An arginine on a helix, with a histidine one turn away, marked the binding site on the target, a GntR-family regulatory protein from Sinosporangium album (possibly a single domain of it). The binder was an antibody Fv.

Target sequence: MPLPQQIAACLRADIHNGTLLPGQPLPSELRLAQQHGVCRHTVRCAIALLREQGTIYTIRAEGSYVGPRTAPKLRPPLKYEEIADDLRRQIHDGRLPTGRRLPNETTLATRYAVARDTIRAAINLLRDSRHVHTLPRRGTFITH

Starting binder: VH: EVQLQQSGAELVKPGASVKLSCTASGFDFTLFDLHWVKQRPEQGLEWIGRIFAEAGSIKYDPKFQGKATITADTSSNSAYLQLSSLTSEDTAVYYCSRDQGPFEIKYWGQGTLVTVSA VL: DIQMTQSPSSLSASLGGKVTITCKASQDVKNLLAWYQHKPGKGPRLLIHYATSLQPGIPSRFSGSGSGRDYSFSISNLEPEDIATYYCLQSFGLSTFGGGTKLEIK

The two are predicted to dock like this:
Amino acid sequence: MPLPQQIAACLRADIHNGTLLPGQPLPSELRLAQQHGVCRHTVRCAIALLREQGTIYTIRAEGSYVGPRTAPKLRPPLKYEEIADDLRRQIHDGRLPTGRRLPNETTLATRYAVARDTIRAAINLLRDSRHVHTLPRRGTFITH
Amino acid sequence: EVQLQQSGAELVKPGASVKLSCTASGFDFTLFDLHWVKQRPEQGLEWIGRIFAEAGSIKYDPKFQGKATITADTSSNSAYLQLSSLTSEDTAVYYCSRDQGPFEIKYWGQGTLVTVSA
Amino acid sequence: DIQMTQSPSSLSASLGGKVTITCKASQDVKNLLAWYQHKPGKGPRLLIHYATSLQPGIPSRFSGSGSGRDYSFSISNLEPEDIATYYCLQSFGLSTFGGGTKLEIK
């Protein structure tokens, strides 16, 4: 039965040969457990070793990625990321003018045919990148 | 604390072989890549190869294939570089080093001078 | 096999000035490129990894940029301690050092 160190060694080998690239997600703990014939605890120990060594990093609710943290994530964009990119393009081309109010979450949810939580995630991306800012009780506005 | 202690200077004759050692302390070296690097003033730094001892994975720069042999002894937490058929071009300082992540070679030994002289 | 061309091979610059060193790879190295400072009698010192990521404790006057096959390294506000030889290292698959740049300060 593989030890956590052996599982970590296999993943490091995949990283060195380019099978896993910086920013690429690791397989889930469940899939790794199936692939190596071990329980999930053993996989979690292997992942902890890789984190300690700086080989990978983990984002809560997204899983683990090949480091460094500065590498762009190498996975298909999630829906809220696509929406954020689309809104960012509208800001850049002037269809959402600087200083104007961003449409509310309900309007955006209808426009993109998604749940409001998906729109909220997209707006959080725009806020984190300083494309919008939120004023309490006033709404969300285009920063620049 | 991560430390890499290398063996002492070597004076060797052309045509002979030499085996350099690098002993790790403060970490389990089998879980990291250990690299060997050659340093000559006129040639700069040259990457020789790496070993990932837990998987038995060894990779060499093609220029050192047949010249260099990298091995490890997990019981002594040590890696080795053997250089064969020595010539004056093998006179150099040889470093061992450890990565922090697979693309981040960060920790270095003190270097070992090998002098090949008739 | 990936070739690395580092330019220039030597530089002379004034204190407080800025210098730029370049490395060109024979193929895309996926930003798996690091920059090292090497002084006589010491092992190399890692300054930057993943093309742009500054190591902890390294002054911000050191910087890296680039992608694909073309990478640059700059030192601003040059200080006497910056006298050294600088190397790029690509690590896609195998690892390859650039030829080095000797920096002197007048």

All structures and outcomes came from computation, and none was measured in an experiment. Binder residues carry the prefix H: (heavy chain) or L: (light chain), target residues carry none, and numbering is sequential along each chain. Each step was compared with the reference, the best design up to that point.

In the starting model, R12 formed salt bridges with H:D33 and H:D99 and lay against H:F52, while H16 met H:D33, H:R50 and H:P102. CDR-H3 covered I15 and P22, and L:Y50 rested on P22 and the loop from P68 to P72.

In step 1, H:G101S + H:F103S was predicted to weaken binding. H:G101 had grazed Q53, G54 and T55, and H:F103 had rested on I15 and P22. The variant could not be placed reliably. Serine probably covered that nonpolar patch poorly, although the loss of a flexible glycine could also have mattered.

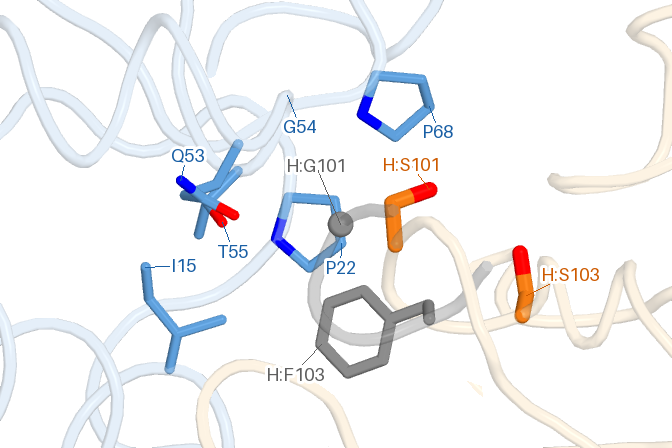
H:G101S + H:F103S near I15, P22, Q53, G54, T55 and P68, with old side chains gray, new ones orange and target residues blue. Only one of the repeated predictions is pictured each time, with dashes for its possible hydrogen bonds; the text counts only contacts that most of the models share.

Step 2, H:F32S + H:R50L, gave a poorer predicted binder. H:F32 had leaned on Q53 and H:R50 on H16, and no dependable complex emerged with these shorter side chains. The step did not separate their effects.

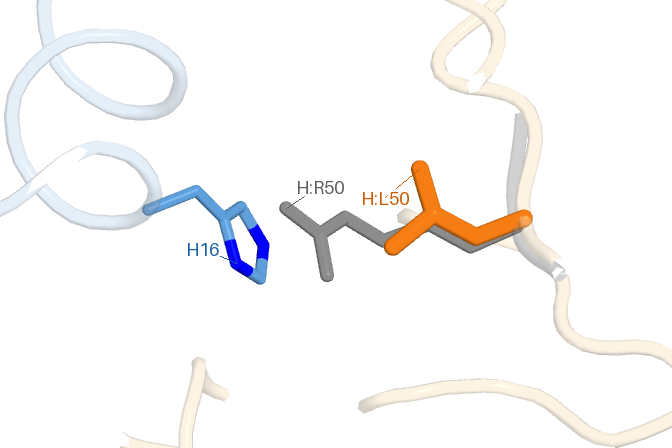
H:R50L beside H16, with the variant laid onto the reference pose.

L:F92L, in step 3, was predicted to strengthen binding and became the reference. In CDR-L3, the phenylalanine had only brushed L21, and the leucine brushed H16, N17 and G18 instead. Elsewhere, L:K30 settled against L21 and H:E54 gained a hydrogen bond to Q5. The smaller side chain may have helped indirectly, by letting other residues seat better.

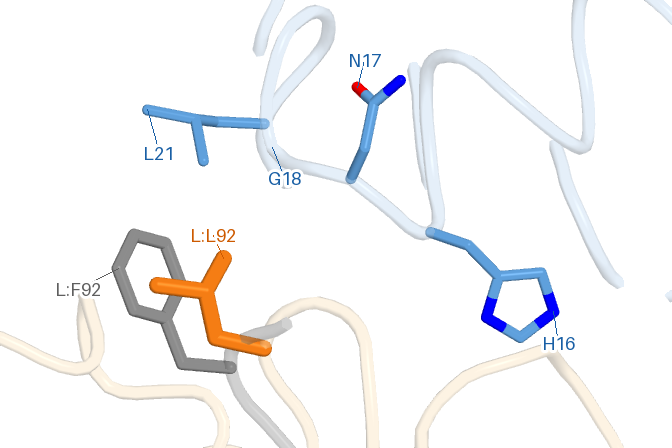
L:F92L near H16, N17, G18 and L21.

With L:S53G in step 4, predicted binding was essentially unchanged, and the reference was kept. The CDR-L2 serine had hydrogen-bonded to T70, whereas glycine made no lasting contact. That bond apparently contributed little, as is common where water can substitute for a polar partner.

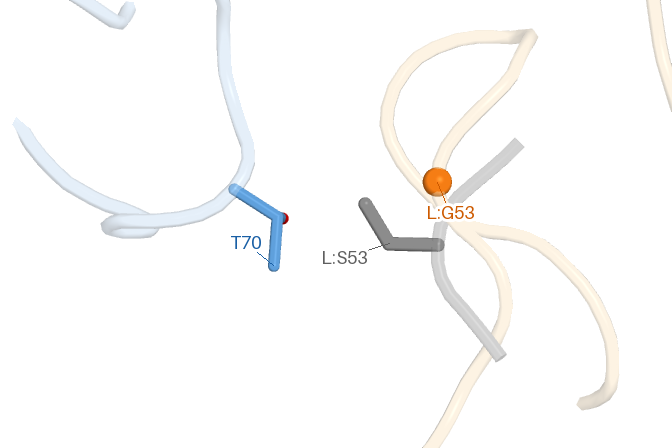
L:S53G beside T70.

Step 5, H:F52Y + H:D99R, was predicted to impair binding severely. Both original residues had engaged R12, the phenylalanine by packing and the aspartate through a salt bridge, and the variant had no reliable placement. An arginine facing R12 would plausibly be repelled, but the added tyrosine hydroxyl could not be assessed separately.

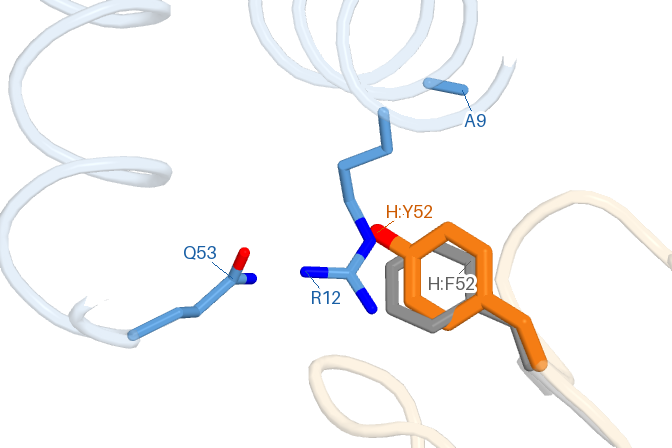
H:F52Y near A9, R12 and Q53.

H:L31V, in step 6, left predicted binding about level and was not retained. The CDR-H1 leucine had lightly touched R12, L49, E52 and Q53, and the shorter valine reached only Q53. The salt bridge between H:D99 and R12 also disappeared, which suggested that it was dispensable.

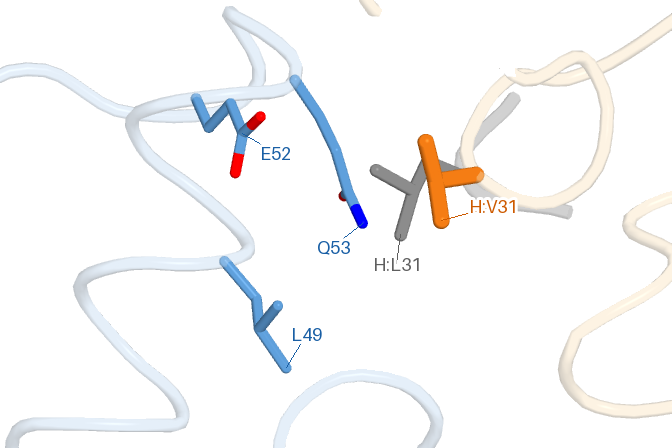
H:L31V near L49, E52 and Q53.

The predicted effect of H:F52T in step 7 was neutral, so the reference stood. Threonine gave up the ring's contact with R12 and found no steady partner. H:E54 lost its hydrogen bond to Q5, while H:L31 came to rest on L49, perhaps in compensation. In this pose, the CDR-H2 ring appeared to be optional.

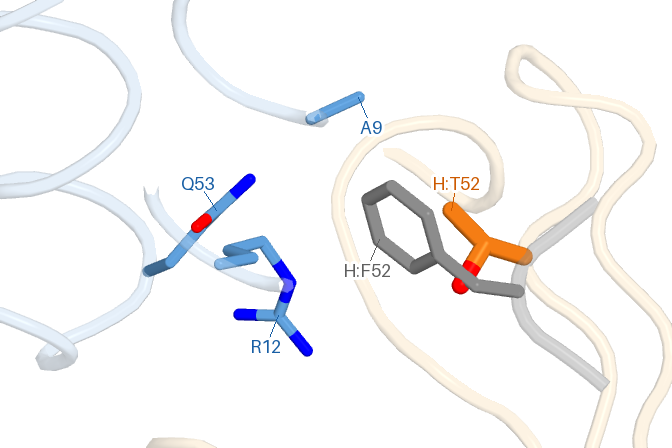
H:F52T near A9, R12 and Q53.

In step 8, H:E54H + L:K30N yielded a much poorer predicted binder. H:E54 had lain against Q5 and hydrogen-bonded to it, L:K30 had lain against L21, and the variant's position was uncertain. Each replacement removed a charge and altered a contact, so neither could be blamed individually.

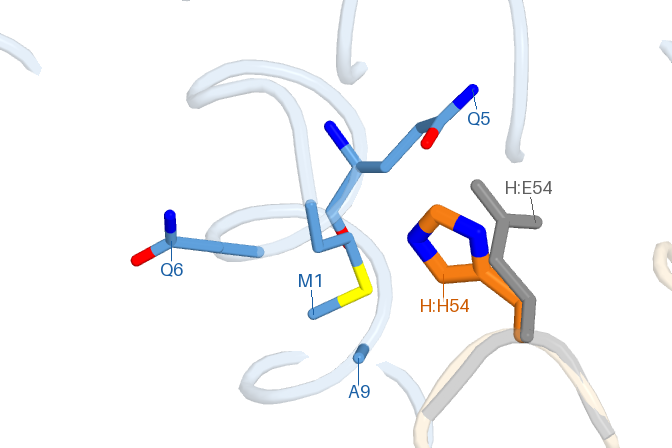
H:E54H near M1, Q5, Q6 and A9, with the variant laid onto the reference pose.

Predicted binding was reduced by L:S53R in step 9. Where serine had hydrogen-bonded to T70, arginine bonded to the T70 backbone and also packed against T70 and P72. These richer contacts did not explain the decline. Since glycine had been tolerated, added bulk or positive charge near R69 was a possible cause.

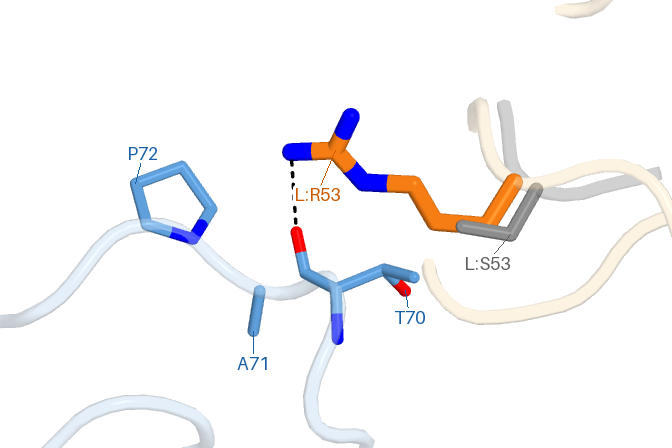
L:S53R beside T70, A71 and P72.

For H:D99K, in step 10, the predicted effect was strongly negative. Lysine replaced the CDR-H3 aspartate that had paired with R12, and no trustworthy complex was obtained. Because the salt bridge had vanished at little cost in step 6, the likelier problem was a positive charge introduced near R12. That reading also fitted the arginine of step 5.

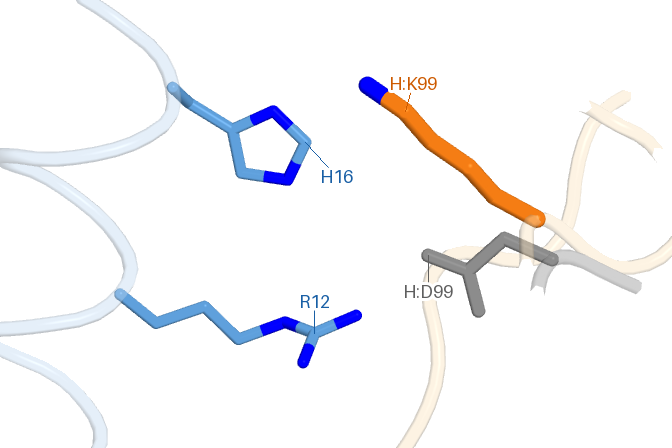
H:D99K near R12 and H16, with the variant laid onto the reference pose.

Step 11, L:Y50R, was predicted to weaken binding greatly. The CDR-L2 tyrosine had packed against P22, P68 and A71, and the arginine variant could not be positioned with confidence. Aromatic faces stack well on proline rings, and a flexible, charged side chain was probably a poor substitute on this nonpolar surface.

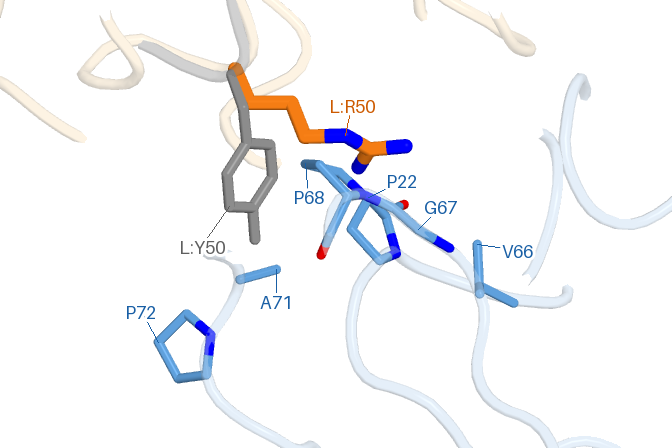
L:Y50R near P22, V66, G67, P68, A71 and P72, with the variant laid onto the reference pose.

L:K30Q, in step 12, sharply reduced predicted binding. The CDR-L1 lysine had packed against L21, and the glutamine variant lacked a credible placement. Lysine's long aliphatic stem may have suited L21 better than a shorter amide, consistent with the asparagine of step 8. One contact hardly explained so large a change, however, and charge may also have mattered.

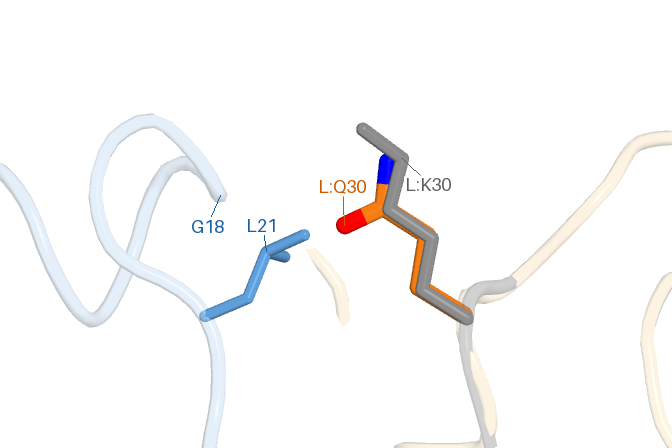
L:K30Q near G18 and L21.

In step 13, H:R50L alone was predicted to impair binding. The CDR-H2 arginine had rested on H16, but leucine kept no stable contact, and a new hydrogen bond from H:E54 to Q53 did not make up the difference. Arginine's reach and flat guanidinium group probably suited the histidine. This replacement could therefore have accounted for step 2, leaving the effect of H:F32S unknown.

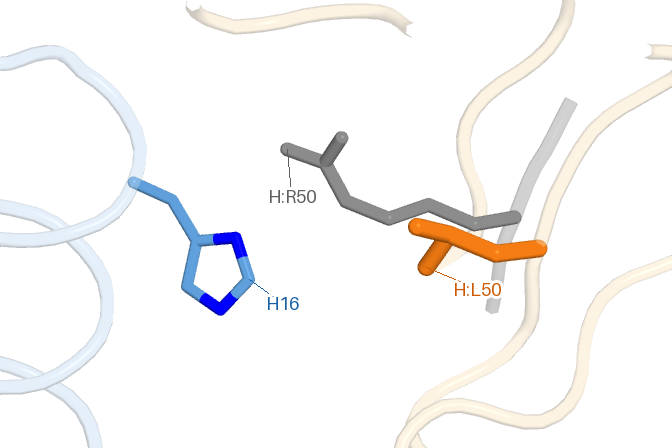
H:R50L beside H16.

Step 14, H:G101E + H:P102V, produced a better predicted binder, which became the reference. H:G101 had only skimmed Q53 and G54. The glutamate packed against G54 and P68 and engaged R69 through a salt bridge and a hydrogen bond to its backbone. H:P102 had covered I15, H16 and T55, whereas valine packed against T55 and G67 and made a main-chain hydrogen bond with G54. Unlike proline, valine has a backbone NH to donate, which may have helped.

In addition, H:F52 met Q53, H:E104 met P68, and L:H49 hydrogen-bonded to T70. The H:D99 salt bridge to R12 and the L:S53 bond to T70 were lost. The gain could be assigned only to the two replacements together.

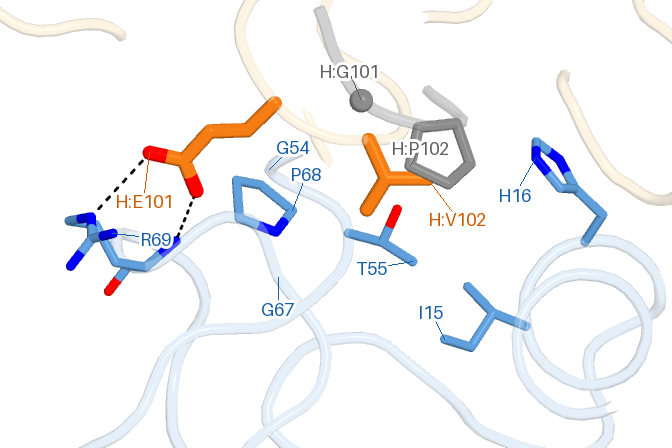
H:G101E + H:P102V near I15, H16, G54, T55, G67, P68 and R69.

L:N31Y, in step 15, was predicted to improve binding and was carried forward. The CDR-L1 asparagine had had no steady partner, whereas tyrosine reached P72, another pairing of an aromatic ring with proline. The binder also shifted: H:L31 moved from E52 to R12, H:F52 left Q53 for H16, and H:D33 packed against H16 while H:R50 ceased to do so. The benefit may have come from both the new contact and this repositioning.

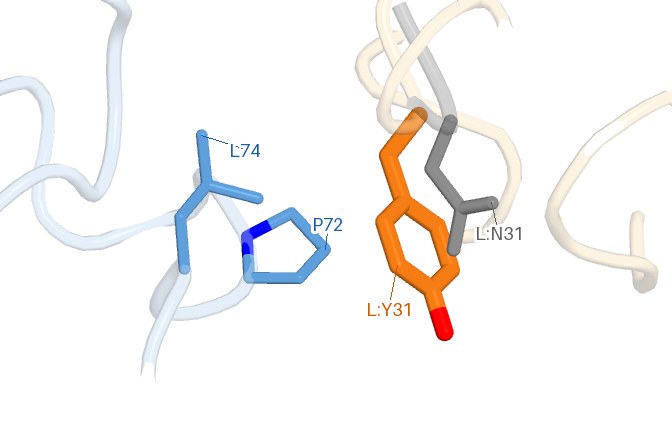
L:N31Y near P72 and L74, with the old binder laid onto the new pose.

The predicted effect of H:F52Q in step 16 was strongly negative. The ring had by then been packed against both R12 and H16, and the glutamine variant had no reliable placement. Threonine had been tolerated before the shift, so the ring may have become important only once it served both residues, although a specific mismatch with glutamine remained possible.

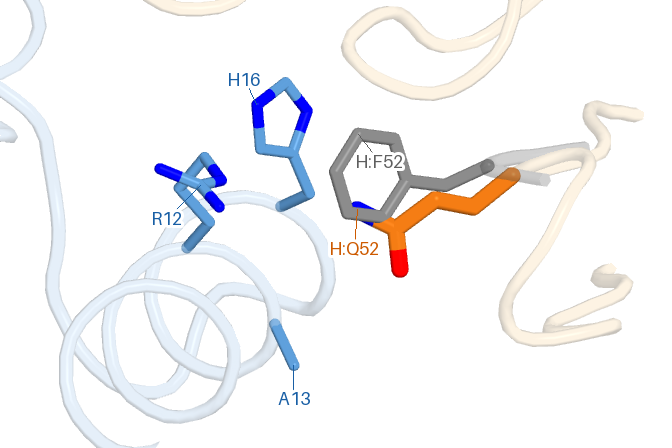
H:F52Q near R12, A13 and H16, with the variant laid onto the reference pose.

The best design was that of step 15, carrying H:G101E + H:P102V + L:N31Y + L:F92L. It was a far better predicted binder than the start, with moderate confidence in the modelled interface.

Final binder: VH: EVQLQQSGAELVKPGASVKLSCTASGFDFTLFDLHWVKQRPEQGLEWIGRIFAEAGSIKYDPKFQGKATITADTSSNSAYLQLSSLTSEDTAVYYCSRDQEVFEIKYWGQGTLVTVSA VL: DIQMTQSPSSLSASLGGKVTITCKASQDVKYLLAWYQHKPGKGPRLLIHYATSLQPGIPSRFSGSGSGRDYSFSISNLEPEDIATYYCLQSLGLSTFGGGTKLEIK

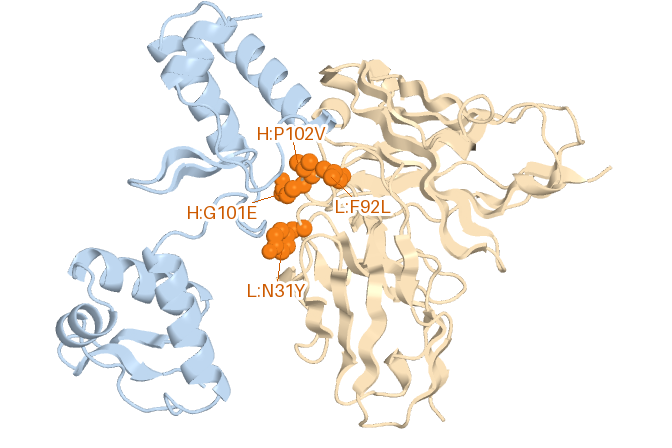
The whole final complex, with the target pale blue, the binder pale orange and the side chains that differ from the start as orange spheres.

Overall, the predictions favored a binder spanning two surfaces. On the helix, they favored an aromatic H:F52 against R12 and H16 in the final pose, and a long, polar H:R50, which ended up hydrogen-bonded to the H16 backbone. Acidic residues completed this side, with H:E54 paired to R12 and H:D33 bonded to H16. On the nonpolar, proline-rich surface, they favored tyrosines at L:Y50 and L:Y31 over P22, P68, A71 and P72, with the long L:K30 and the aliphatic L:L92 beside L21. H:V102 and H:F103 covered P22 and its neighbors. H:E101, favored jointly with H:V102, finally rested on P68 without its R69 salt bridge.

The predictions disfavored positive charge in place of H:D99, arginine in place of L:Y50 or L:S53, leucine in place of H:R50, and amides in place of L:K30 or, in the final pose, H:F52. The T70 hydrogen bond and the H:D99 salt bridge appeared to matter less than covering the nonpolar surface and keeping positive charge away from R12.